# Side-chain requirements of a nanobody interface with ribosomal protein L27

A site that mixes exposed hydrocarbon with flexible, positively charged loops poses a double problem: a binder must cover the nonpolar surface while compensating the charged and backbone groups that it strips of water. Ribosomal protein L27 from Monodopsidaceae presented such a site, with aliphatic side chains on its strands and arginines in the adjoining loops and C-terminal tail. Variants of a nanobody against it were examined in turn, each made from and compared with the running best. All structures and effects on binding came from computation, not experiment.

Target sequence: MGIIKPGKVVVVLAGRYAGKKAVVVKALDEGSVDKRFPHAIVCGIDVAPRKVTRSMNKKTIKRKSKVKPFVKAINYTHILPTRYVVDIDLKKAEEPTDDRKALKRAIRKTLEERYLDQASIAAKSERKSQGTAYFYKKLRF

Starting nanobody: QVQLQESGGGLVQAGGSLRLSCAASGNTDDLNYMGWYRQAPGKEREFVAAIDRGGRTYYADSVKGRFTISRDNAKNTVYLQMNSLKPEDTAVYYCASLDGDYWGQGTQVTVSS

Folding the sequences together gives this model.
Amino acid sequence: MGIIKPGKVVVVLAGRYAGKKAVVVKALDEGSVDKRFPHAIVCGIDVAPRKVTRSMNKKTIKRKSKVKPFVKAINYTHILPTRYVVDIDLKKAEEPTDDRKALKRAIRKTLEERYLDQASIAAKSERKSQGTAYFYKKLRF
Amino acid sequence: QVQLQESGGGLVQAGGSLRLSCAASGNTDDLNYMGWYRQAPGKEREFVAAIDRGGRTYYADSVKGRFTISRDNAKNTVYLQMNSLKPEDTAVYYCASLDGDYWGQGTQVTVSS
């Protein structure tokens, strides 16, 4: 319920990304060498994608499905775990990198592809993931 | 569907106290936690406090030590005890549950010098 573990959707409570949704990639309950407090590596959505429909052309779908991601280490006291879990492969963000621009581009691609895959499965919506839909929806925060 | 109703706001002098209540009705079984957010005129809405079903609490740094959130699960009601109030605490206070994006209509808290 309040357990912070990989795949959990959280809401950021403070700082630059307050009100934004994120997914836990790595949970560091006892901290790390650099951060000696409980924290999580999260991948989140800074700017959410817009709604797409089947009637839109490819150019419009590509424009509306753009996602602006963030990757950040956040203290457990600044995230609110939700009941939702997602199965998005974000393992590339688990480890530190010298090339954060490349990491963000890769995360953006993964998130955009997952969003479009969800949107394109209209005939099979009965098996939709509630957690994925929640993750991409902007809060009224 | 969930409905949230705030009460307990008002005018109070600095250093004083107020207790806000938020009653939830409807299909509340799906709510994991409820919380308080506030918005002063011309400013962005900010997090104040939240409490989950298990009683775990979360506070904004600006209110730690002065505000206490609690809940009564039998009544589906969450309380915010606000002590040592400052003029900076003046805002509309909203009860919310972010699990379902449910918000109350807000209650005004005004703290005068």

Residues were numbered sequentially along each chain, without an antibody numbering scheme. In the starting model, the binder's Tyr33, Phe47, Tyr58 and Leu98 covered a nonpolar patch formed by target Val11, Leu13 and Leu80. Binder Asp30 and Asp101 formed salt bridges with target Arg83 and Arg140, respectively, while framework residues Tyr37 and Trp103 lay against the target's tail.

## Asp30 to Gly

Changing Asp30 to Gly in the binder's first complementarity-determining region (CDR1) was predicted to leave binding about the same. The aspartate had made a salt bridge and a backbone hydrogen bond with target Arg83, which glycine only grazed. These interactions may have scarcely repaid the cost of displacing water. The starting design remained the running best.

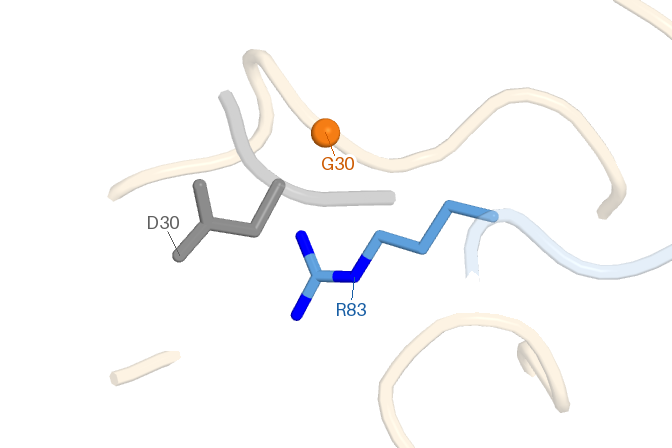
Asp30 to Gly beside target Arg83, with the old side chain in gray, the new residue in orange and the target in blue. Only one of the repeated predictions is pictured each time, with dashes for its possible hydrogen bonds; some don't hold up in repeat predictions, and the text doesn't count them.

## Tyr33 to Val and Asp99 to Ser

Together, Tyr33 to Val in CDR1 and Asp99 to Ser in CDR3 were expected to reduce affinity greatly. Tyr33 had rested on target Leu80 and Thr82 and hydrogen-bonded to the backbone of Pro81, whereas Asp99 had made only marginal contacts. The variant could not be placed reliably on the target. Loss of the aromatic ring was a plausible cause, but the changes were not separated.

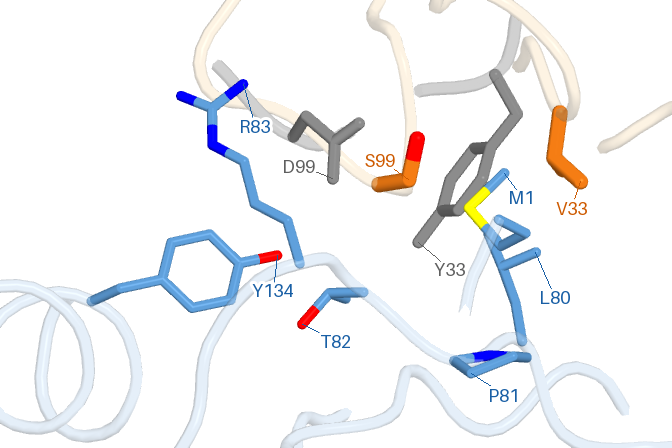
Tyr33 to Val and Asp99 to Ser, with target Leu80, Pro81, Thr82 and Arg83.

## Tyr58 to Ser and Tyr102 to Trp

A variant combining Tyr58 to Ser in CDR2 with Tyr102 to Trp in CDR3 was predicted to impair binding severely. Tyr58 had covered target Leu13 and Leu80, and Tyr102 had brushed target Arg140. No dependable binding geometry emerged. Serine may have left the leucines uncovered, or the larger indole may have disturbed CDR3.

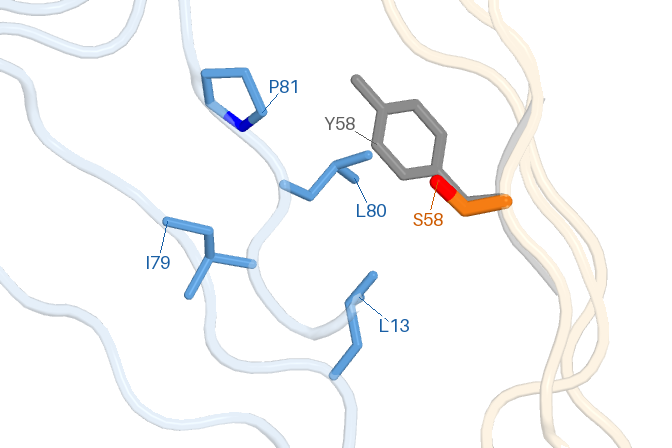
Tyr58 to Ser near target Leu13, Ile79, Leu80 and Pro81, with the variant laid onto the earlier design's pose.

## Tyr33 to Met and Asp99 to Arg

Pairing Tyr33 to Met with Asp99 to Arg was expected to reduce affinity. The modelled arrangement was too uncertain to assign new contacts. Methionine could not reproduce the tyrosine's hydrogen bond to target Pro81, and arginine brought positive charge to a position near target Arg83, so either change could have contributed.

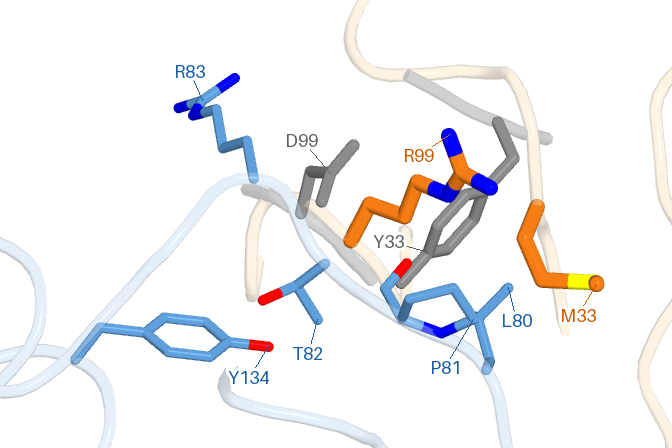
Tyr33 to Met and Asp99 to Arg, with target Leu80, Pro81, Arg83 and Tyr134.

## Asn32 to Lys and Tyr58 to Phe

With Asn32 to Lys in CDR1 and Tyr58 to Phe in CDR2, predicted binding was essentially unchanged. Asn32 had lacked a consistent partner, and lysine only skimmed target Met1. Phenylalanine kept the contact with target Leu13 but not Leu80, and binder Leu98 lost its packing against target Val11. The tyrosine hydroxyl seemed dispensable in this setting, although compensation by the lysine could not be excluded. Neither change was kept.

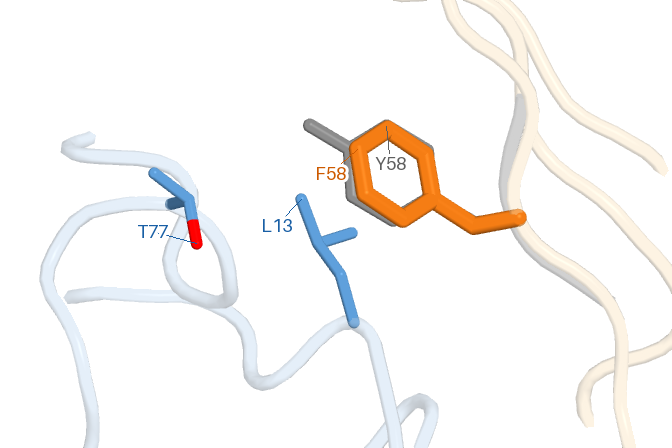
Tyr58 to Phe near target Leu13 and Thr77, with the old binder laid onto the new pose.

## Asp99 to Glu

The single CDR3 change Asp99 to Glu was predicted to improve binding greatly. Aspartate had been only loosely in touch with target Thr82, Arg83, Tyr84 and Tyr134. Glutamate settled against Thr82 and Arg83 and hydrogen-bonded to the Arg83 backbone. Its additional methylene probably supplied the reach for this bond while preserving a charge suited to the basic surroundings. This variant became the running best.

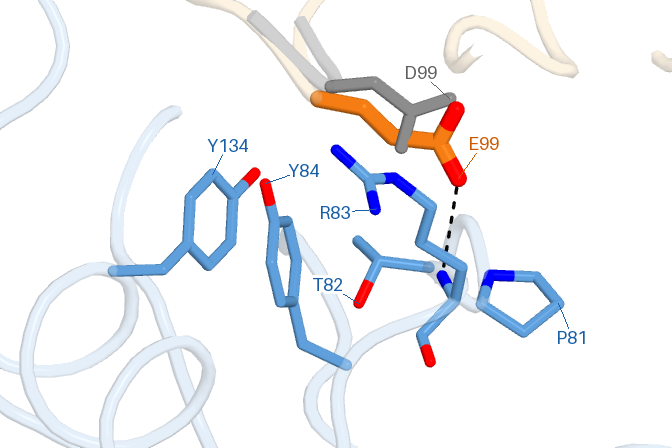
Asp99 to Glu, with target Thr82, Arg83, Tyr84 and Tyr134.

## Tyr58 to Phe

Made alone in the Glu99 background, Tyr58 to Phe was expected to reduce affinity sharply. In the running best, the tyrosine lay on target Leu80 and Pro81; phenylalanine lay on Leu13 instead, and the nanobody shifted. Binder Tyr37 moved to target Gly19 and Leu139, both it and binder Leu98 left target Phe141, and binder Tyr33 left target Pro81. The contrast with the earlier Phe58 variant suggested that the cost of removing the hydroxyl depended on the rest of the binder.

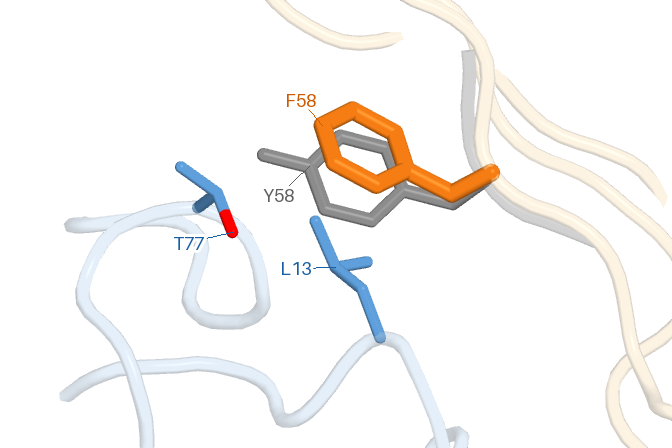
Tyr58 to Phe beside target Leu13 and Thr77, with the old binder superimposed on the new pose.

## Tyr58 to Ile and Asp101 to Glu

A large loss of affinity was predicted for Tyr58 to Ile combined with Asp101 to Glu in CDR3. Asp101 had contacted target Leu139 and held Arg140 through a salt bridge and hydrogen bonds involving the backbone. The variant had no well-defined orientation. A longer acid may have misaligned this network, or branched isoleucine may have substituted poorly for the ring on target Leu80 and Pro81.

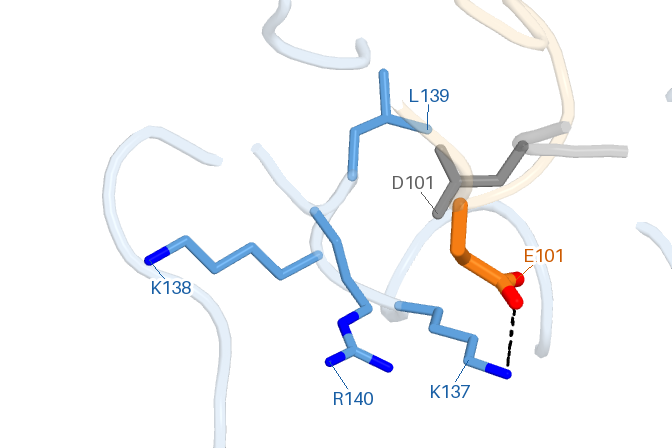
Asp101 to Glu, with target Lys137, Lys138, Leu139 and Arg140.

## Tyr33 to Pro and Glu99 to Gly

Introducing Tyr33 to Pro with Glu99 to Gly was predicted to impair binding strongly. The changes removed the ring that lay on target Leu80 and Pro81 and the carboxylate that reached target Arg83, and no credible complex resulted. Because proline restricts a backbone and glycine loosens it, altered loop shapes may have added to the loss.

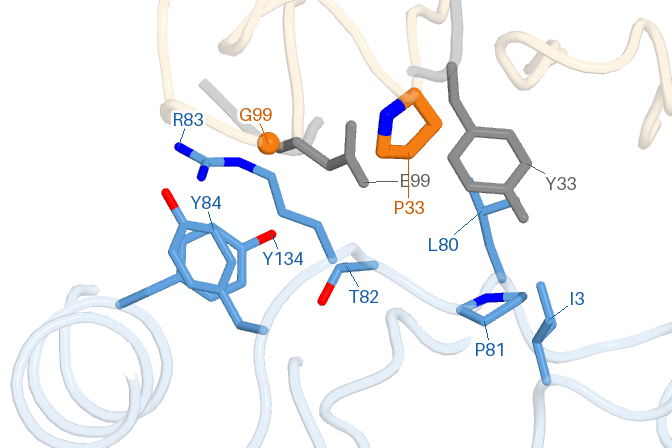
Tyr33 to Pro and Glu99 to Gly, with target Leu80, Pro81, Thr82 and Arg83.

## Asp29 to Tyr and Glu99 to Asp

Asp29 to Tyr in CDR1, accompanied by the reversion Glu99 to Asp, was expected to reduce affinity substantially. Neither residue at position 29 engaged the target consistently. Asp99 hydrogen-bonded to target Arg83 through its own backbone but lacked the glutamate's packing, and the binder moved, taking its Leu98 off target Val11 and Phe141. Given the earlier single change at position 99, the shorter acid was the likelier cause.

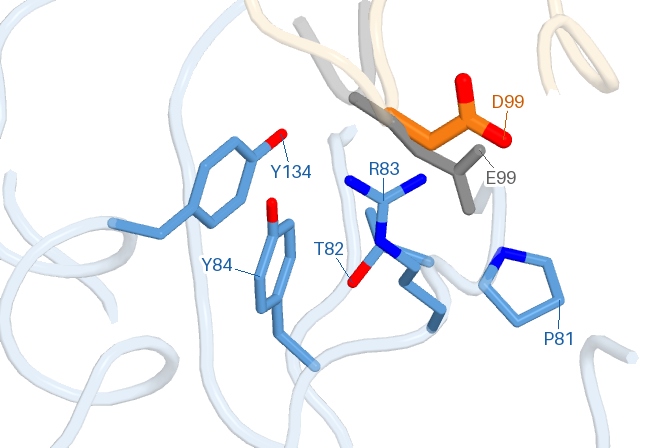
Glu99 to Asp, with target Thr82, Arg83, Tyr84 and Tyr134.

## Gly100 to Thr

In CDR3, Gly100 to Thr was predicted to impair binding severely. Glycine had made no persistent contact, and threonine merely brushed target Arg83. Nevertheless, the nanobody was displaced: its Tyr33, Tyr37 and Leu98 lost their packing with target Pro81, Phe141 and Val11, respectively, while new contacts formed at target Ala18 and Leu13. Glycine probably allowed a loop conformation that a β-branched residue could not easily adopt.

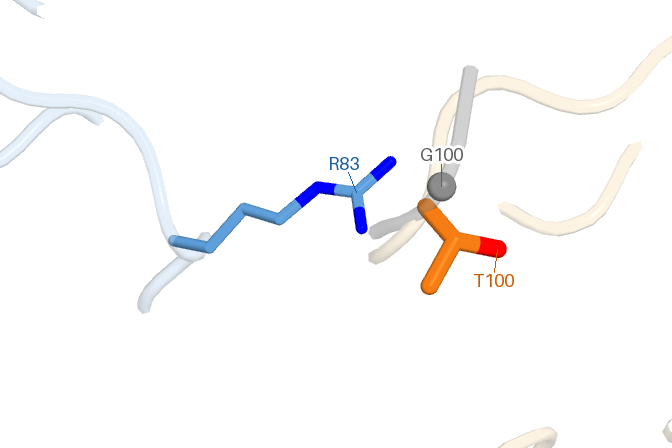
Gly100 to Thr beside target Arg83, with the old binder laid onto the new pose.

## Asp101 to Tyr

Changing Asp101 to Tyr was expected to reduce affinity greatly. The bulky, neutral ring could not replace the salt bridge to target Arg140, and the binder's placement became uncertain. Together with the Glu101 variant, this was consistent with a need for both negative charge and a short side chain.

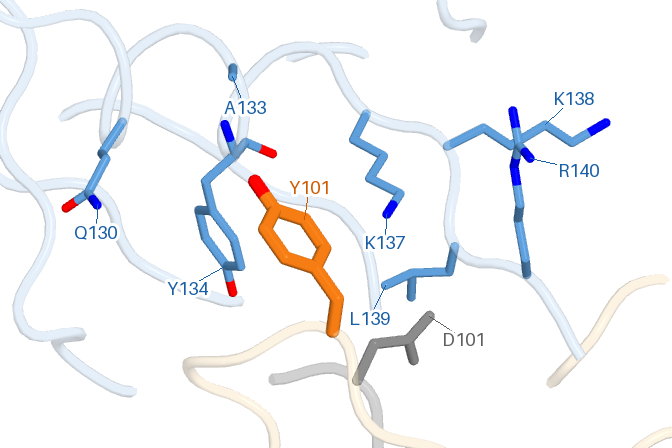
Asp101 to Tyr, with target Tyr134, Lys137, Lys138, Leu139 and Arg140.

## Glu99 to Asn

Binding was predicted to be heavily impaired by Glu99 to Asn. No trustworthy geometry was obtained to compare with the glutamate's contacts at target Thr82 and Arg83. Asparagine can form hydrogen bonds, but it is shorter and uncharged, and so presumably lacked both reach and electrostatic attraction.

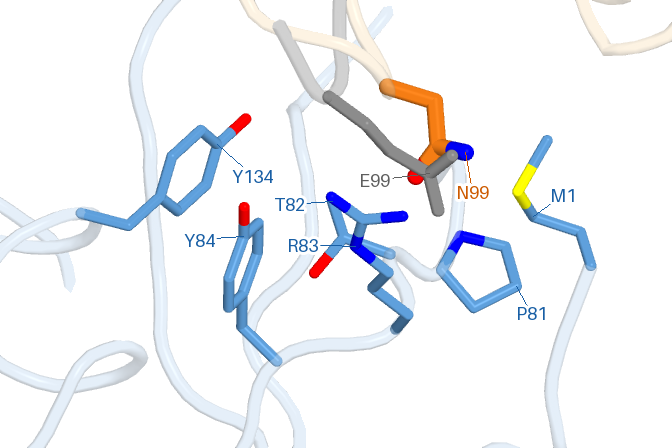
Glu99 to Asn, with target Pro81, Thr82, Arg83 and Tyr84.

## Leu98 to Ile

The isomeric change Leu98 to Ile in CDR3 was expected to reduce affinity steeply. Leucine had lain against target Val11 and Phe141, with its backbone hydrogen-bonded to target Tyr134. In the shifted complex, isoleucine met target Leu80 instead and the Tyr134 bond passed to binder Glu99. Binder Asp101 also lost its packing with target Leu139 and its own backbone's bond to Arg140. Side-chain shape thus appeared to matter even when size and hydrophobicity were conserved.

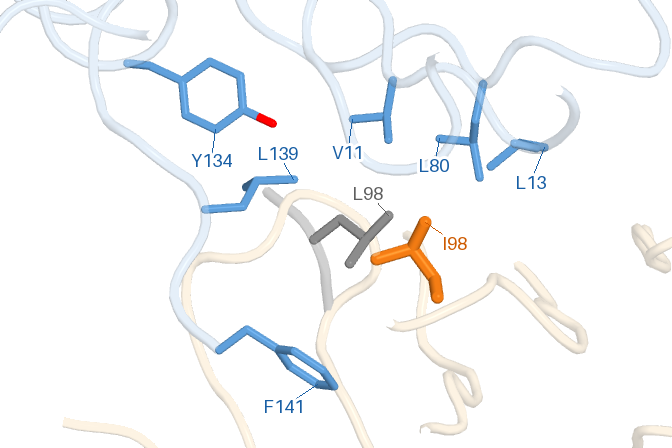
Leu98 to Ile among target Val11, Leu80, Tyr134 and Phe141.

## Asn32 to Gln and Tyr58 to Met

Together, Asn32 to Gln and Tyr58 to Met were expected to enhance affinity. Position 32 went from having no stable partner to grazing target Met1, while position 58 exchanged target Leu80 and Pro81 for Thr77. Flexible methionine may have fitted this part of the site better than a rigid ring, although neither change was tested alone. Both were carried forward with Glu99 as the running best.

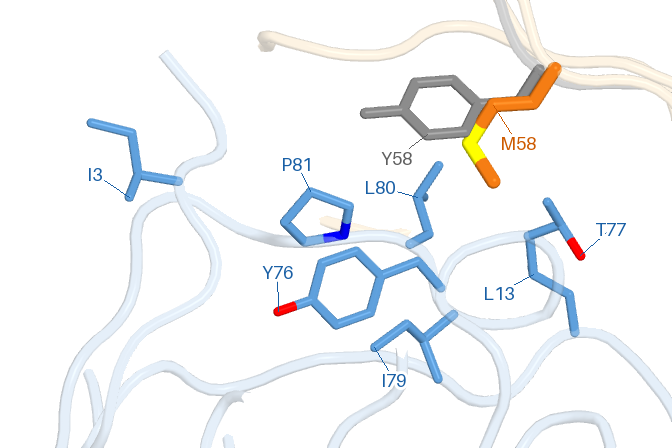
Tyr58 to Met, with target Leu13, Thr77, Leu80 and Pro81.

## Tyr102 to Lys

At the end of CDR3, Tyr102 to Lys was predicted to impair binding greatly. Tyrosine had touched target Arg140 only lightly; lysine found no lasting contact, and framework Arg45 lost its packing against target Phe141. These small differences did not explain so large an effect. Repulsion from the basic tail or lost support for the loop may have been involved.

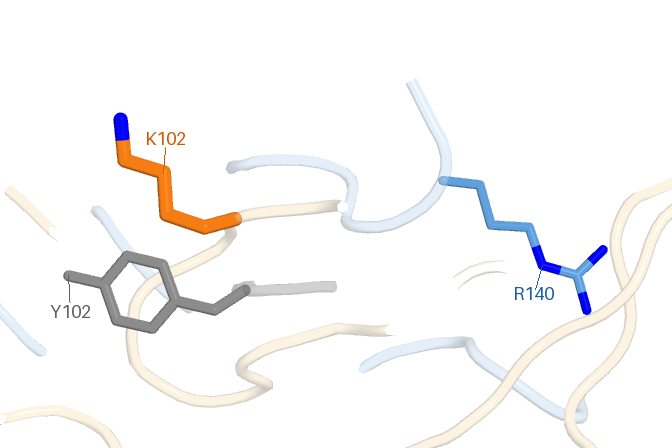
Tyr102 to Lys beside target Arg140.

## Met58 to Phe

Changing Met58 to Phe was expected to reduce affinity sharply. Contact moved from target Thr77 to Leu13, the partner of every Phe58 variant, and the nanobody shifted. Its framework gained contacts with target Ala18, Gly19 and Leu139, but its Asp30, Tyr33 and Tyr37 no longer rested on target Arg83, Pro81 and Phe141, respectively. Seating the ring on Leu13 seemed to conflict with the orientation preferred by Glu99 designs.

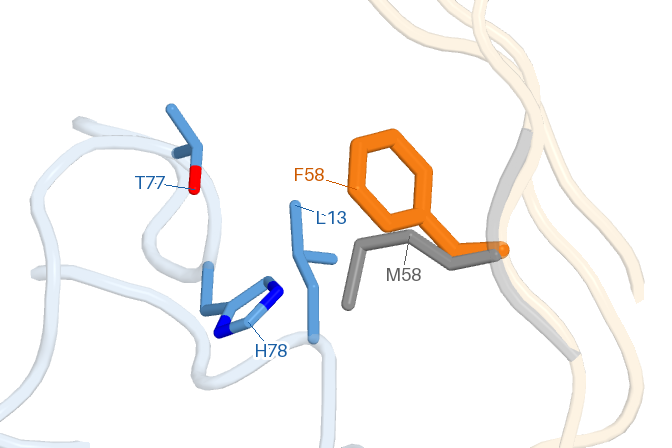
Met58 to Phe near target Leu13, Thr77 and His78, with the old binder laid onto the new pose.

## The design with Asn32 to Gln, Tyr58 to Met and Asp99 to Glu

The best design overall carried Gln32, Met58 and Glu99. It was predicted to bind far better than the starting nanobody, and its interface was modelled with confidence.

Final sequence: QVQLQESGGGLVQAGGSLRLSCAASGNTDDLQYMGWYRQAPGKEREFVAAIDRGGRTMYADSVKGRFTISRDNAKNTVYLQMNSLKPEDTAVYYCASLEGDYWGQGTQVTVSS

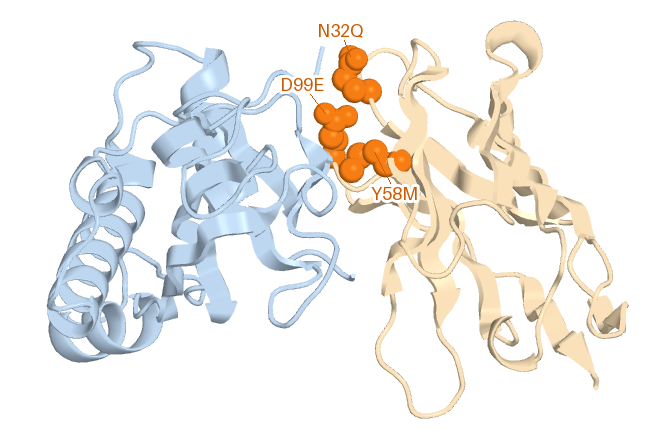
The final complex, with the target in pale blue, the binder in pale orange and the changed side chains Gln32, Met58 and Glu99 as orange spheres.

The predictions favored an interface centered on CDR3: leucine at 98 against target Val11, Leu80 and Phe141, a long acid at 99 reaching the backbone of target Arg83, glycine at 100, and a short acid at 101 paired with target Arg140. Around this core, binder Tyr33 covered target Leu80 and Pro81, and Met58 met target Thr77, although the evidence for both came from paired changes. Framework Tyr37, Arg45 and Trp103 surrounded target Phe141, and framework Phe47 covered target Leu13; none of these was varied.

The predictions tolerated loss of the acid at binder position 30. They disfavored β-branched replacements at 98 and 100, a shorter side chain at 99, tyrosine at 101, lysine at 102 and, once Glu99 was present, phenylalanine at 58. Overall, they favored acids of matched length at the target's basic loops and nonpolar side chains shaped to cover its hydrophobic patch without moving the rest of the binder.